# Shaping a nanobody interface against a bacterial Mtc1 family protein

The target is a bacterial Mtc1 family protein, possibly a single domain of it: MAWTWRFEKSDGTETEPALQPEEFPTQGDAESWIGEYWKELLEGGAAQVTLFEDSTKIYGPMSLQADGA

The starting binder is a nanobody of 125 residues: EVQLLESGGGLVQPGGSLRLSCAASGRTSILWSMGWFRQAPGKGREFVATIRTRIPGTYYGDSVKGRFTISRDNSKNTAYLQMNSLRAEDTAVYYCAASTRLGINPYDEDEYDYWGQGTQVTVSS

The two are predicted to dock like this:
């Protein structure tokens, strides 16, 4: 099982993140990585993220900005 | 596991303010959000506010936007709900809730894994 993030601008278009992670072995590892690097991701233009397990969307888009909705 | 302890409830006049606290203890490092739901007599549980603990994000129910503010102090594993401009309809038992999952629907009580026992807020003249 490979857990991956898709990185998006605020309008939903895919973007190259400032930090490109490798695949993660667990959902918890993927989420902890966001917890560590959300500032750098946001400053680099990735305003929201979508989580996948292999090719299956698990959740998202999830905003990295302070006022989510 | 995780235990949640609410405090700060009480009796207040309309237009007044209260601050609720929710202190988390135990394995608090697994939490991704802490928030508040409330239940008035004869009603279902209503979402009030949630704050993410490890990345930014605050969410408010429509009935409390502009009046209530959620905040946190991670060094104390504590979330706070500042309730201003209180009204009679804010009278309820307020429950602290916490989730161990990042990508939740914050409005859905089924997304929260841990719950406090509740603190009563009564707004009355």
């Amino acid at each position: 099982m490979a857990w991956t993030w898709r990185f998006e601008k605020s309008d939903g278009t895919e973007t190259e993140p400032a930090l490109q992670p490798e695949e993660f072995p667990t959902q918890g590892d993927a989420e902890s990585w966001i917890g560590e690097y959300w500032k750098e991701l946001l400053e680099g233009g990735a305003a929201q993220v979508t989580l996948f397990e292999d090719s299956t969307k698990i959740y998202g888009p999830m905003s990295l900005q302070a006022d989510g909705a | 596991e995780v235990q949640l302890l609410e405090s700060g409830g009480g009796l207040v006049q309309p237009g007044g303010s209260l601050r609720l606290s929710c202190a988390a203890s135990g394995r608090t490092s697994i939490l991704w959000s802490m928030g508040w739901f409330r239940q008035a007599p004869g009603k279902g549980r209503e979402f009030v506010a949630t704050i993410r603990t490890r990345i930014p994000g605050t969410y408010y129910g429509d009935s409390v936007k502009g009046r209530f503010t959620i905040s946190r102090d991670n060094s104390k594993n504590t979330a706070y709900l500042q309730m201003n401009s209180l009204r009679a309809e804010d009278t309820a038992v307020y429950y602290c809730a916490a989730s161990t999952r990042l990508g939740i629907n914050p409005y859905d009580e089924d997304e929260y894994d841990y719950w406090g026992q509740g603190t009563q807020v009564t707004v009355s003249s």

The site combines a helical face, running from target E31 to W38, with a strand carrying target Y59 and the loop that follows it, G60 to A69. The nanobody meets it with W32 in CDR1, residues 52 to 59 in CDR2 and L102 in CDR3. Numbering is sequential along each chain and follows no antibody scheme. Both chains have a Y59, and mutations always refer to the binder.

Every structure and outcome here is a computed prediction, untested by experiment. Each round mutates the current lead, initially the starting design, and is compared with it.

## Round 1: Y59L + G103F

Binder Y59 rests on target G68, while G103 only grazes target E31, Y59 and M62. Y59L + G103F is likely a major setback for binding. The variant has no reliably modelled pose, so contacts cannot explain the loss, and neither mutation can be singled out.

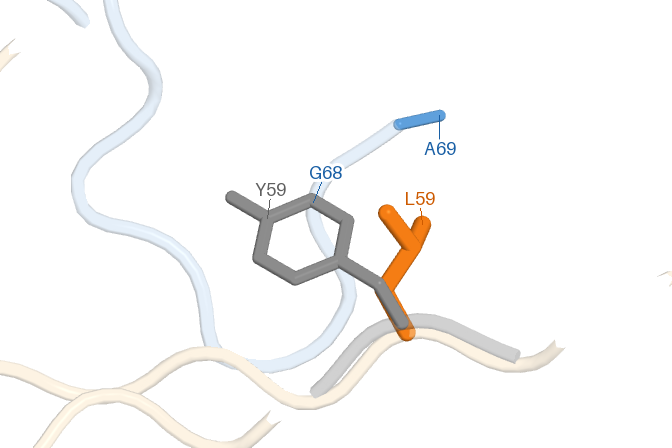
Y59L near target G68 and A69, overlaid on the earlier pose, with the old side chain gray, the new one orange and target residues blue. Here and below, any dashes link polar atoms that lie close in one sampled model; the text follows the consensus of the predictions, so the two can differ.

## Round 2: P56S + L102D

P56 lies against target W38 and A66, and L102 against target E31, I34 and M62. The likely effect of the pair is that binding gets much weaker. No dependable pose emerges. Both mutations make a nonpolar contact polar, and aspartate may also be repelled by target E31.

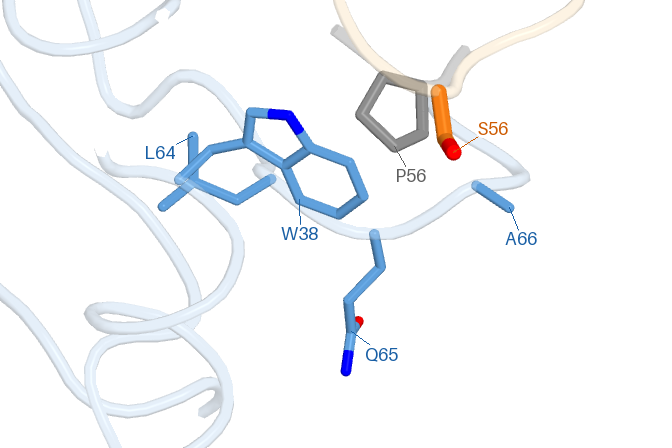
P56S overlaid on the earlier pose, near target W38, L64, Q65 and A66.

## Round 3: I55V + Y59T

I55 touches target I34 and W38, and binder Y59 touches target G68. Predicted binding after I55V + Y59T is on par with that of the current lead, which stays in place. V55 keeps both partners, T59 makes no lasting contact, and P56 gains target L64. The tyrosine ring at binder position 59 appears dispensable here.

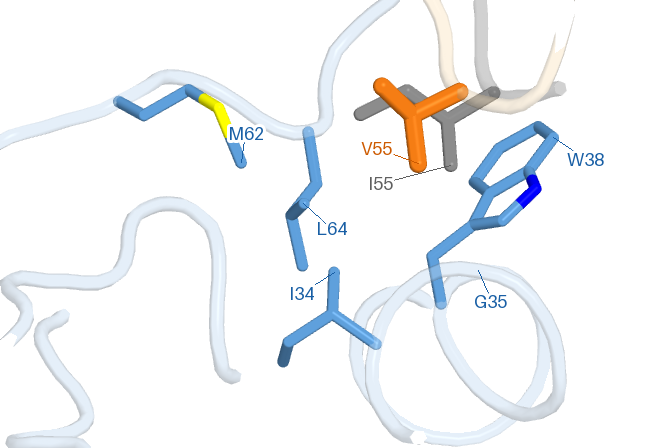
I55V beside target I34, W38 and M62.

## Round 4: L102N

L102 sits among target E31, I34 and M62. L102N is likely a severe setback, and the model cannot place the binder with confidence. Asparagine is close to leucine in size but polar, which suggests that this spot needs a hydrophobic side chain.

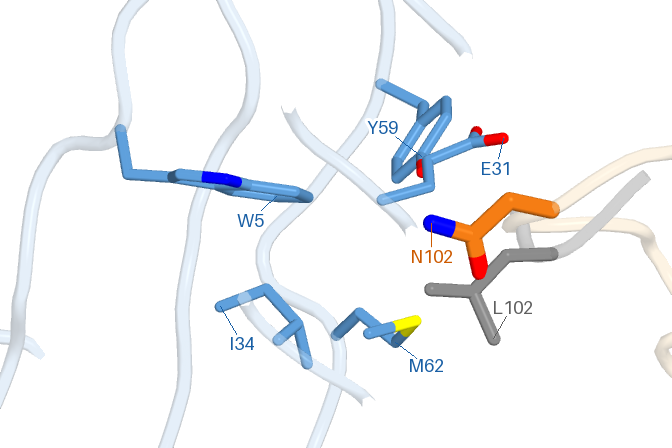
L102N overlaid on the earlier pose, near target E31, I34 and M62.

## Round 5: I55L

I55 leans on the helix at target I34 and W38. The likely effect of I55L is that binding gets neither stronger nor weaker, and the mutation is not kept. L55 touches the same residues, and P56 picks up target Q65. This hydrophobic patch seems to accept differently branched aliphatic side chains.

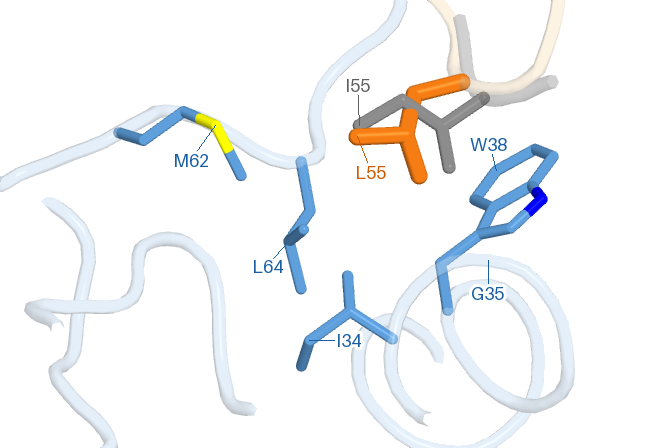
I55L beside target I34, W38 and M62.

## Round 6: L102V + G103Y

L102 contacts target E31, I34 and M62, while G103 barely reaches the target. Predicted binding after L102V + G103Y is far better than that of the current lead, and the variant takes its place.

V102 touches target E31, Y59 and M62, and Y103 lies against target Y59, G60 and M62. I55 gains target M62, while R52 loses its packing there and W32 leaves target S32. The new ring plausibly covers surface that glycine left bare, although this round cannot divide the credit between the mutations.

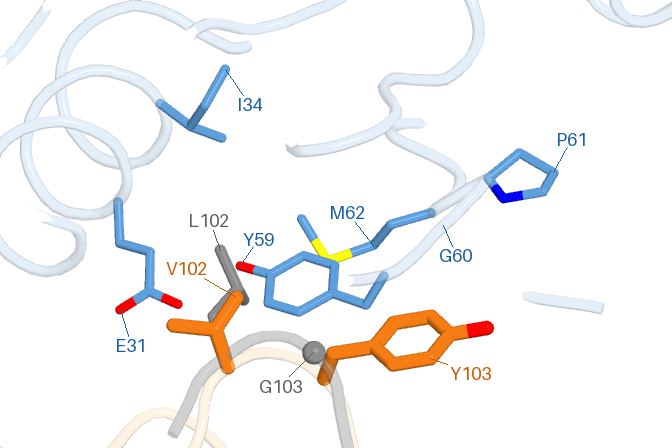
L102V + G103Y beside target E31, Y59, G60 and M62.

## Round 7: W32L + G57I

W32 covers target E31 and G35, and G57 skims target Q65, A66 and G68. W32L + G57I is likely a large setback, with no trustworthy pose. Leucine may cover the helix less well than a broad indole, or isoleucine may crowd the target loop.

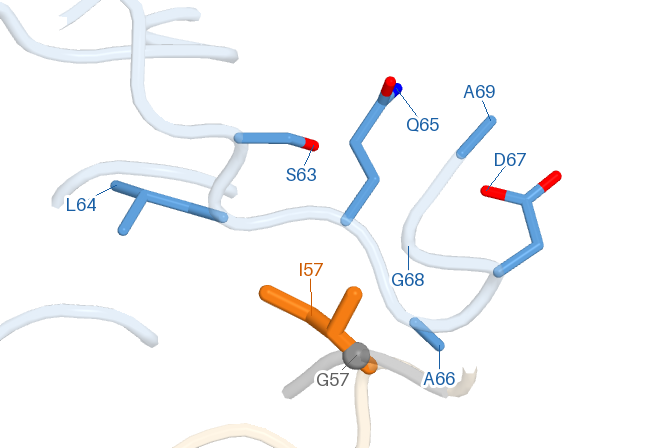
G57I overlaid on the earlier pose, near target Q65, A66 and G68.

## Round 8: Y103V

Y103 spans target Y59, G60 and M62. The likely effect of Y103V is that binding gets much weaker, and the binder finds no convincing pose. Valine is hydrophobic but short and branched, so it probably cannot replace the flat face of a ring.

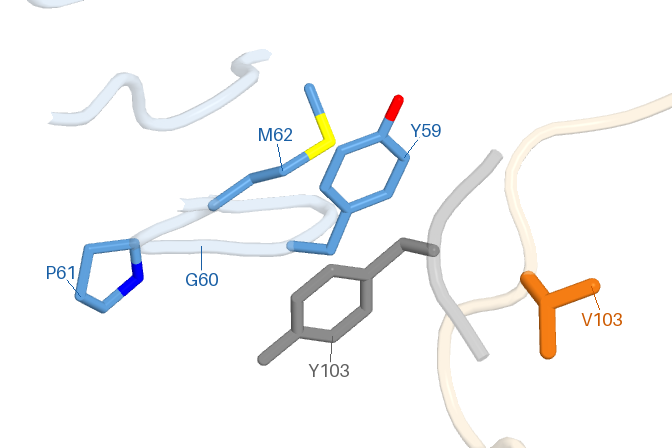
Y103V beside target Y59, G60 and M62.

## Round 9: Y103Q

The same tyrosine, against target Y59, G60 and M62, now becomes glutamine. Predicted binding after Y103Q is far worse than that of the current lead. Q103 still reaches target Y59 and M62 but loses G60. Reach alone is apparently insufficient, since a flexible, polar side chain packs less well than an aromatic one.

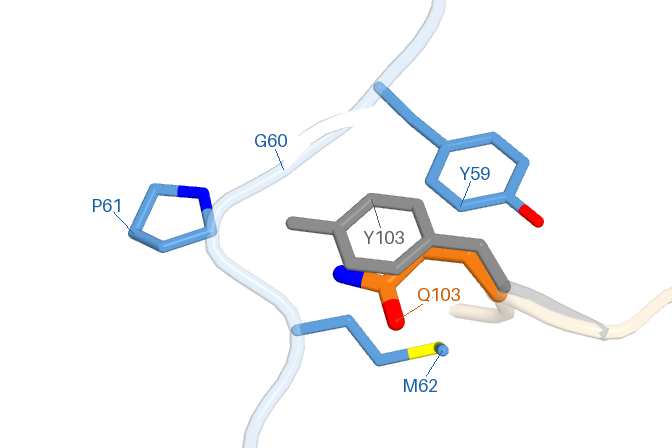
Y103Q beside target Y59, G60 and M62.

## Round 10: I55L

In the current lead, I55 touches target M62 as well as I34 and W38. I55L is likely an improvement, and the variant becomes the current lead. L55 has the same partners, so the contacts do not explain the gain. The mutation was neutral in round 5, which suggests that its value depends on the neighboring CDR3 residues.

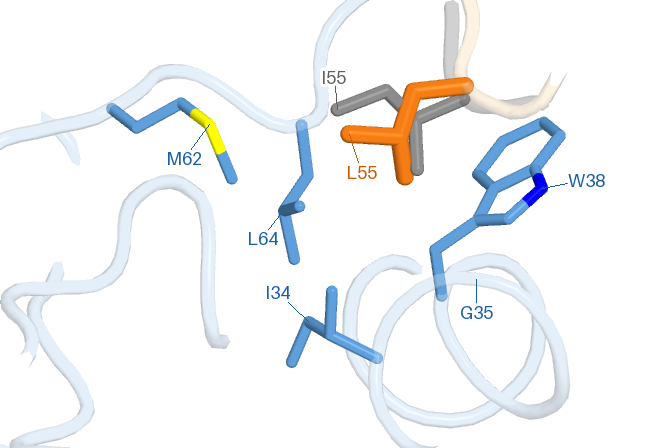
I55L beside target I34, W38 and M62.

## Round 11: Y59F + Y103W

Binder Y59 rests on target G68, and Y103 on target Y59, G60 and M62. The likely effect of the pair is that binding gets much weaker. The pose shifts, F59 has no stable partner, and W103 retains only target M62. Tryptophan may be too bulky for the tyrosine's place, though it is not tested alone.

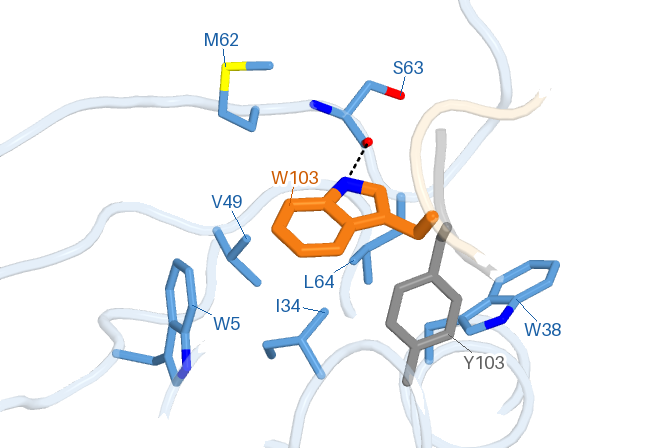
Y103W near target W38, M62 and L64, with the old binder overlaid on the new pose.

## Round 12: P56N + G57Y

P56 nestles against target W38, L64, Q65 and A66, while G57 brushes Q65 and A66. Predicted binding after P56N + G57Y is far worse than that of the current lead. No reliable pose results. Proline restrains a backbone and glycine permits unusual angles, so replacing both may distort CDR2.

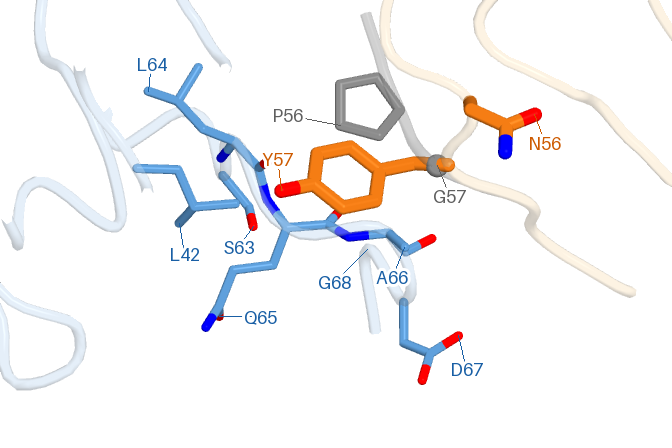
P56N + G57Y overlaid on the earlier pose, near target L64, Q65 and A66.

## Round 13: Y59S + V102M

Binder Y59 contacts target G68, and V102 contacts target E31, Y59 and M62. Y59S + V102M is likely an improvement, and both mutations pass into the current lead.

M102 keeps valine's partners and extends to target W5, while S59 touches target A69. R52 gains a hydrogen bond to the backbone of target Q65 and packs against G68 and A69. Meanwhile, L55 loses target I34, and P56 loses L64 and A66. Methionine's length and extra room for the target loop beside serine could each contribute.

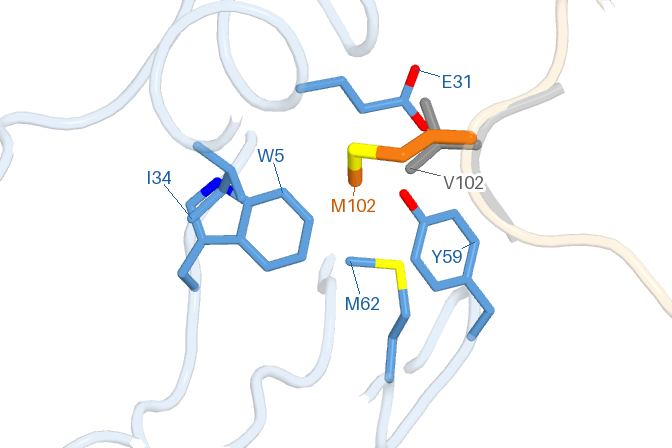
V102M beside target W5, E31, Y59 and M62.

## Round 14: T58E

T58 shares a backbone-to-backbone hydrogen bond with target G68. The likely effect of T58E is that binding gets neither stronger nor weaker, so threonine stays. E58 only grazes target A66 and A69, and binder P106 loses its contact with A69. R52 gains a hydrogen bond to the G68 backbone, which may offset the one lost.

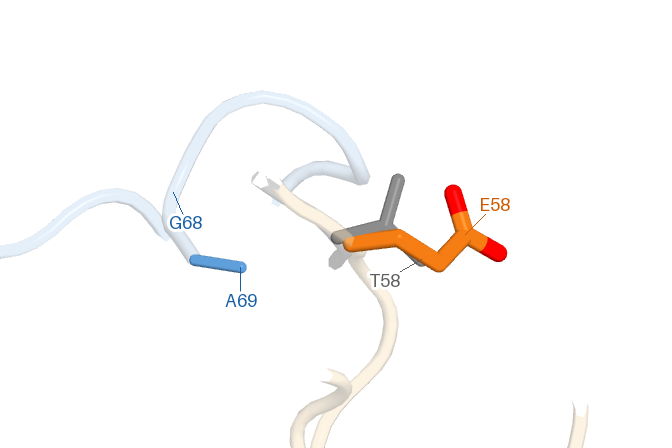
T58E beside target G68 and A69.

## Round 15: S59Y + M102S

S59 touches target A69, and M102 touches target W5, E31, Y59 and M62. Predicted binding after S59Y + M102S is far worse than that of the current lead.

The pose shifts. Binder Y59 still meets A69, and S102 hydrogen-bonds to target E31 and Y59, but W32 loses target G35, and R52 loses its hold on Q65 and G68. Earlier leads tolerated tyrosine at 59, so the likelier cause is that serine's hydrogen bonds cannot replace hydrophobic packing.

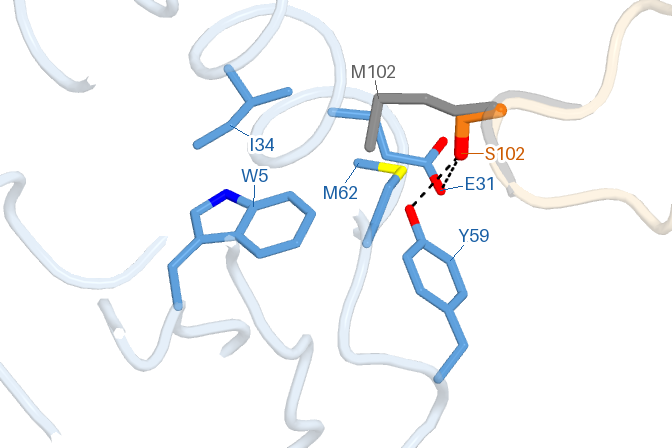
M102S beside target W5, E31, Y59 and M62.

## Round 16: P56F

P56 lies against target W38 and Q65. P56F is likely a major setback. F56 keeps both partners and adds A66, R54 gains a backbone hydrogen bond to target W38, and M102 reaches target I34. However, R52 loses its bond to Q65 and its packing on G68, and T58 loses its bond to G68. Replacing proline probably reshapes CDR2 and loosens its grip on the target loop.

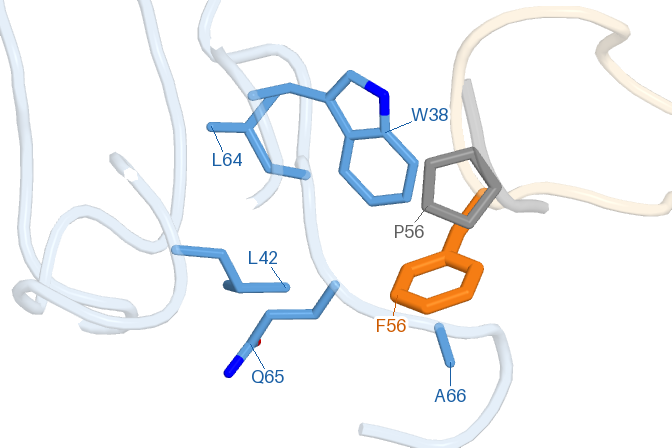
P56F beside target W38, Q65 and A66.

## Round 17: Y103F

Y103 now packs against target Y59 and M62. Binding is expected to be about the same after Y103F, and tyrosine is retained. F103 keeps both partners, while M102 trades target Y59 for I34. The ring therefore seems to matter more than its hydroxyl, and phenylalanine is tolerated in this setting despite round 1.

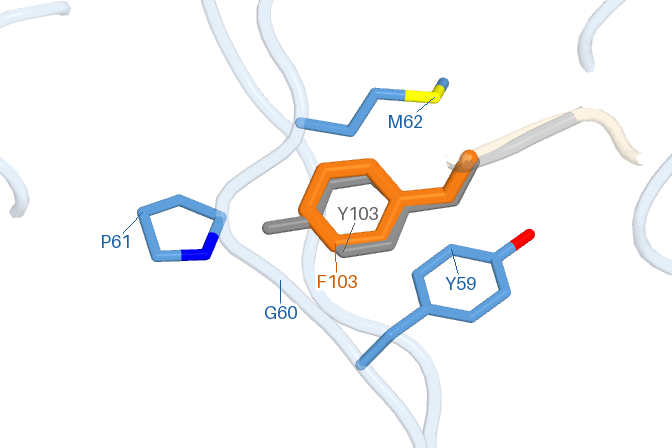
Y103F beside target Y59, G60 and M62.

## What the target favors

The best design is the lead from round 13, carrying I55L, Y59S, L102M and G103Y. Its modelled interface is confident, and its predicted binding is far better than at the start.

Final sequence: EVQLLESGGGLVQPGGSLRLSCAASGRTSILWSMGWFRQAPGKGREFVATIRTRLPGTSYGDSVKGRFTISRDNSKNTAYLQMNSLRAEDTAVYYCAASTRMYINPYDEDEYDYWGQGTQVTVSS

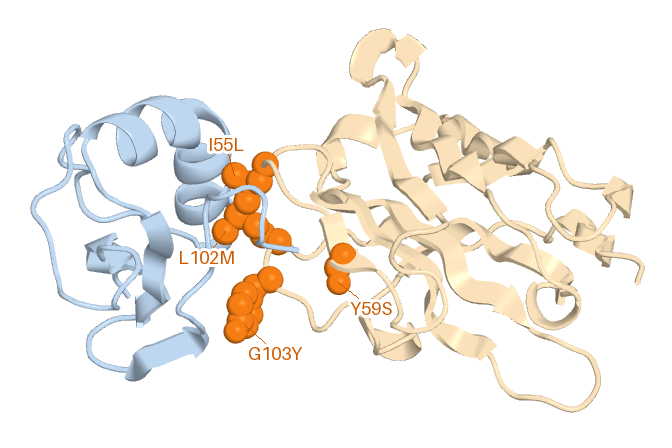
The final complex, with the target pale blue, the binder pale orange and side chains that differ from the start as orange spheres.

The predictions favor hydrophobic packing around target M62. Binder position 102 suits a nonpolar side chain, with methionine reaching target W5, E31, Y59 and M62. Position 103 suits tyrosine or phenylalanine against target Y59 and M62. Position 55 suits an aliphatic residue, preferably leucine in the final setting, against target W38 and M62.

They also favor keeping W32 on the helix, P56 against target W38, and R52 hydrogen-bonded to the backbone of target S63 and Q65. G57 is safest left alone, although it and W32 were changed only in pairs. Positions 58 and 59 appear more forgiving. The changes to avoid are polar residues at 102, valine, glutamine and possibly tryptophan at 103, and replacement of P56, even by a residue that touches more of the target.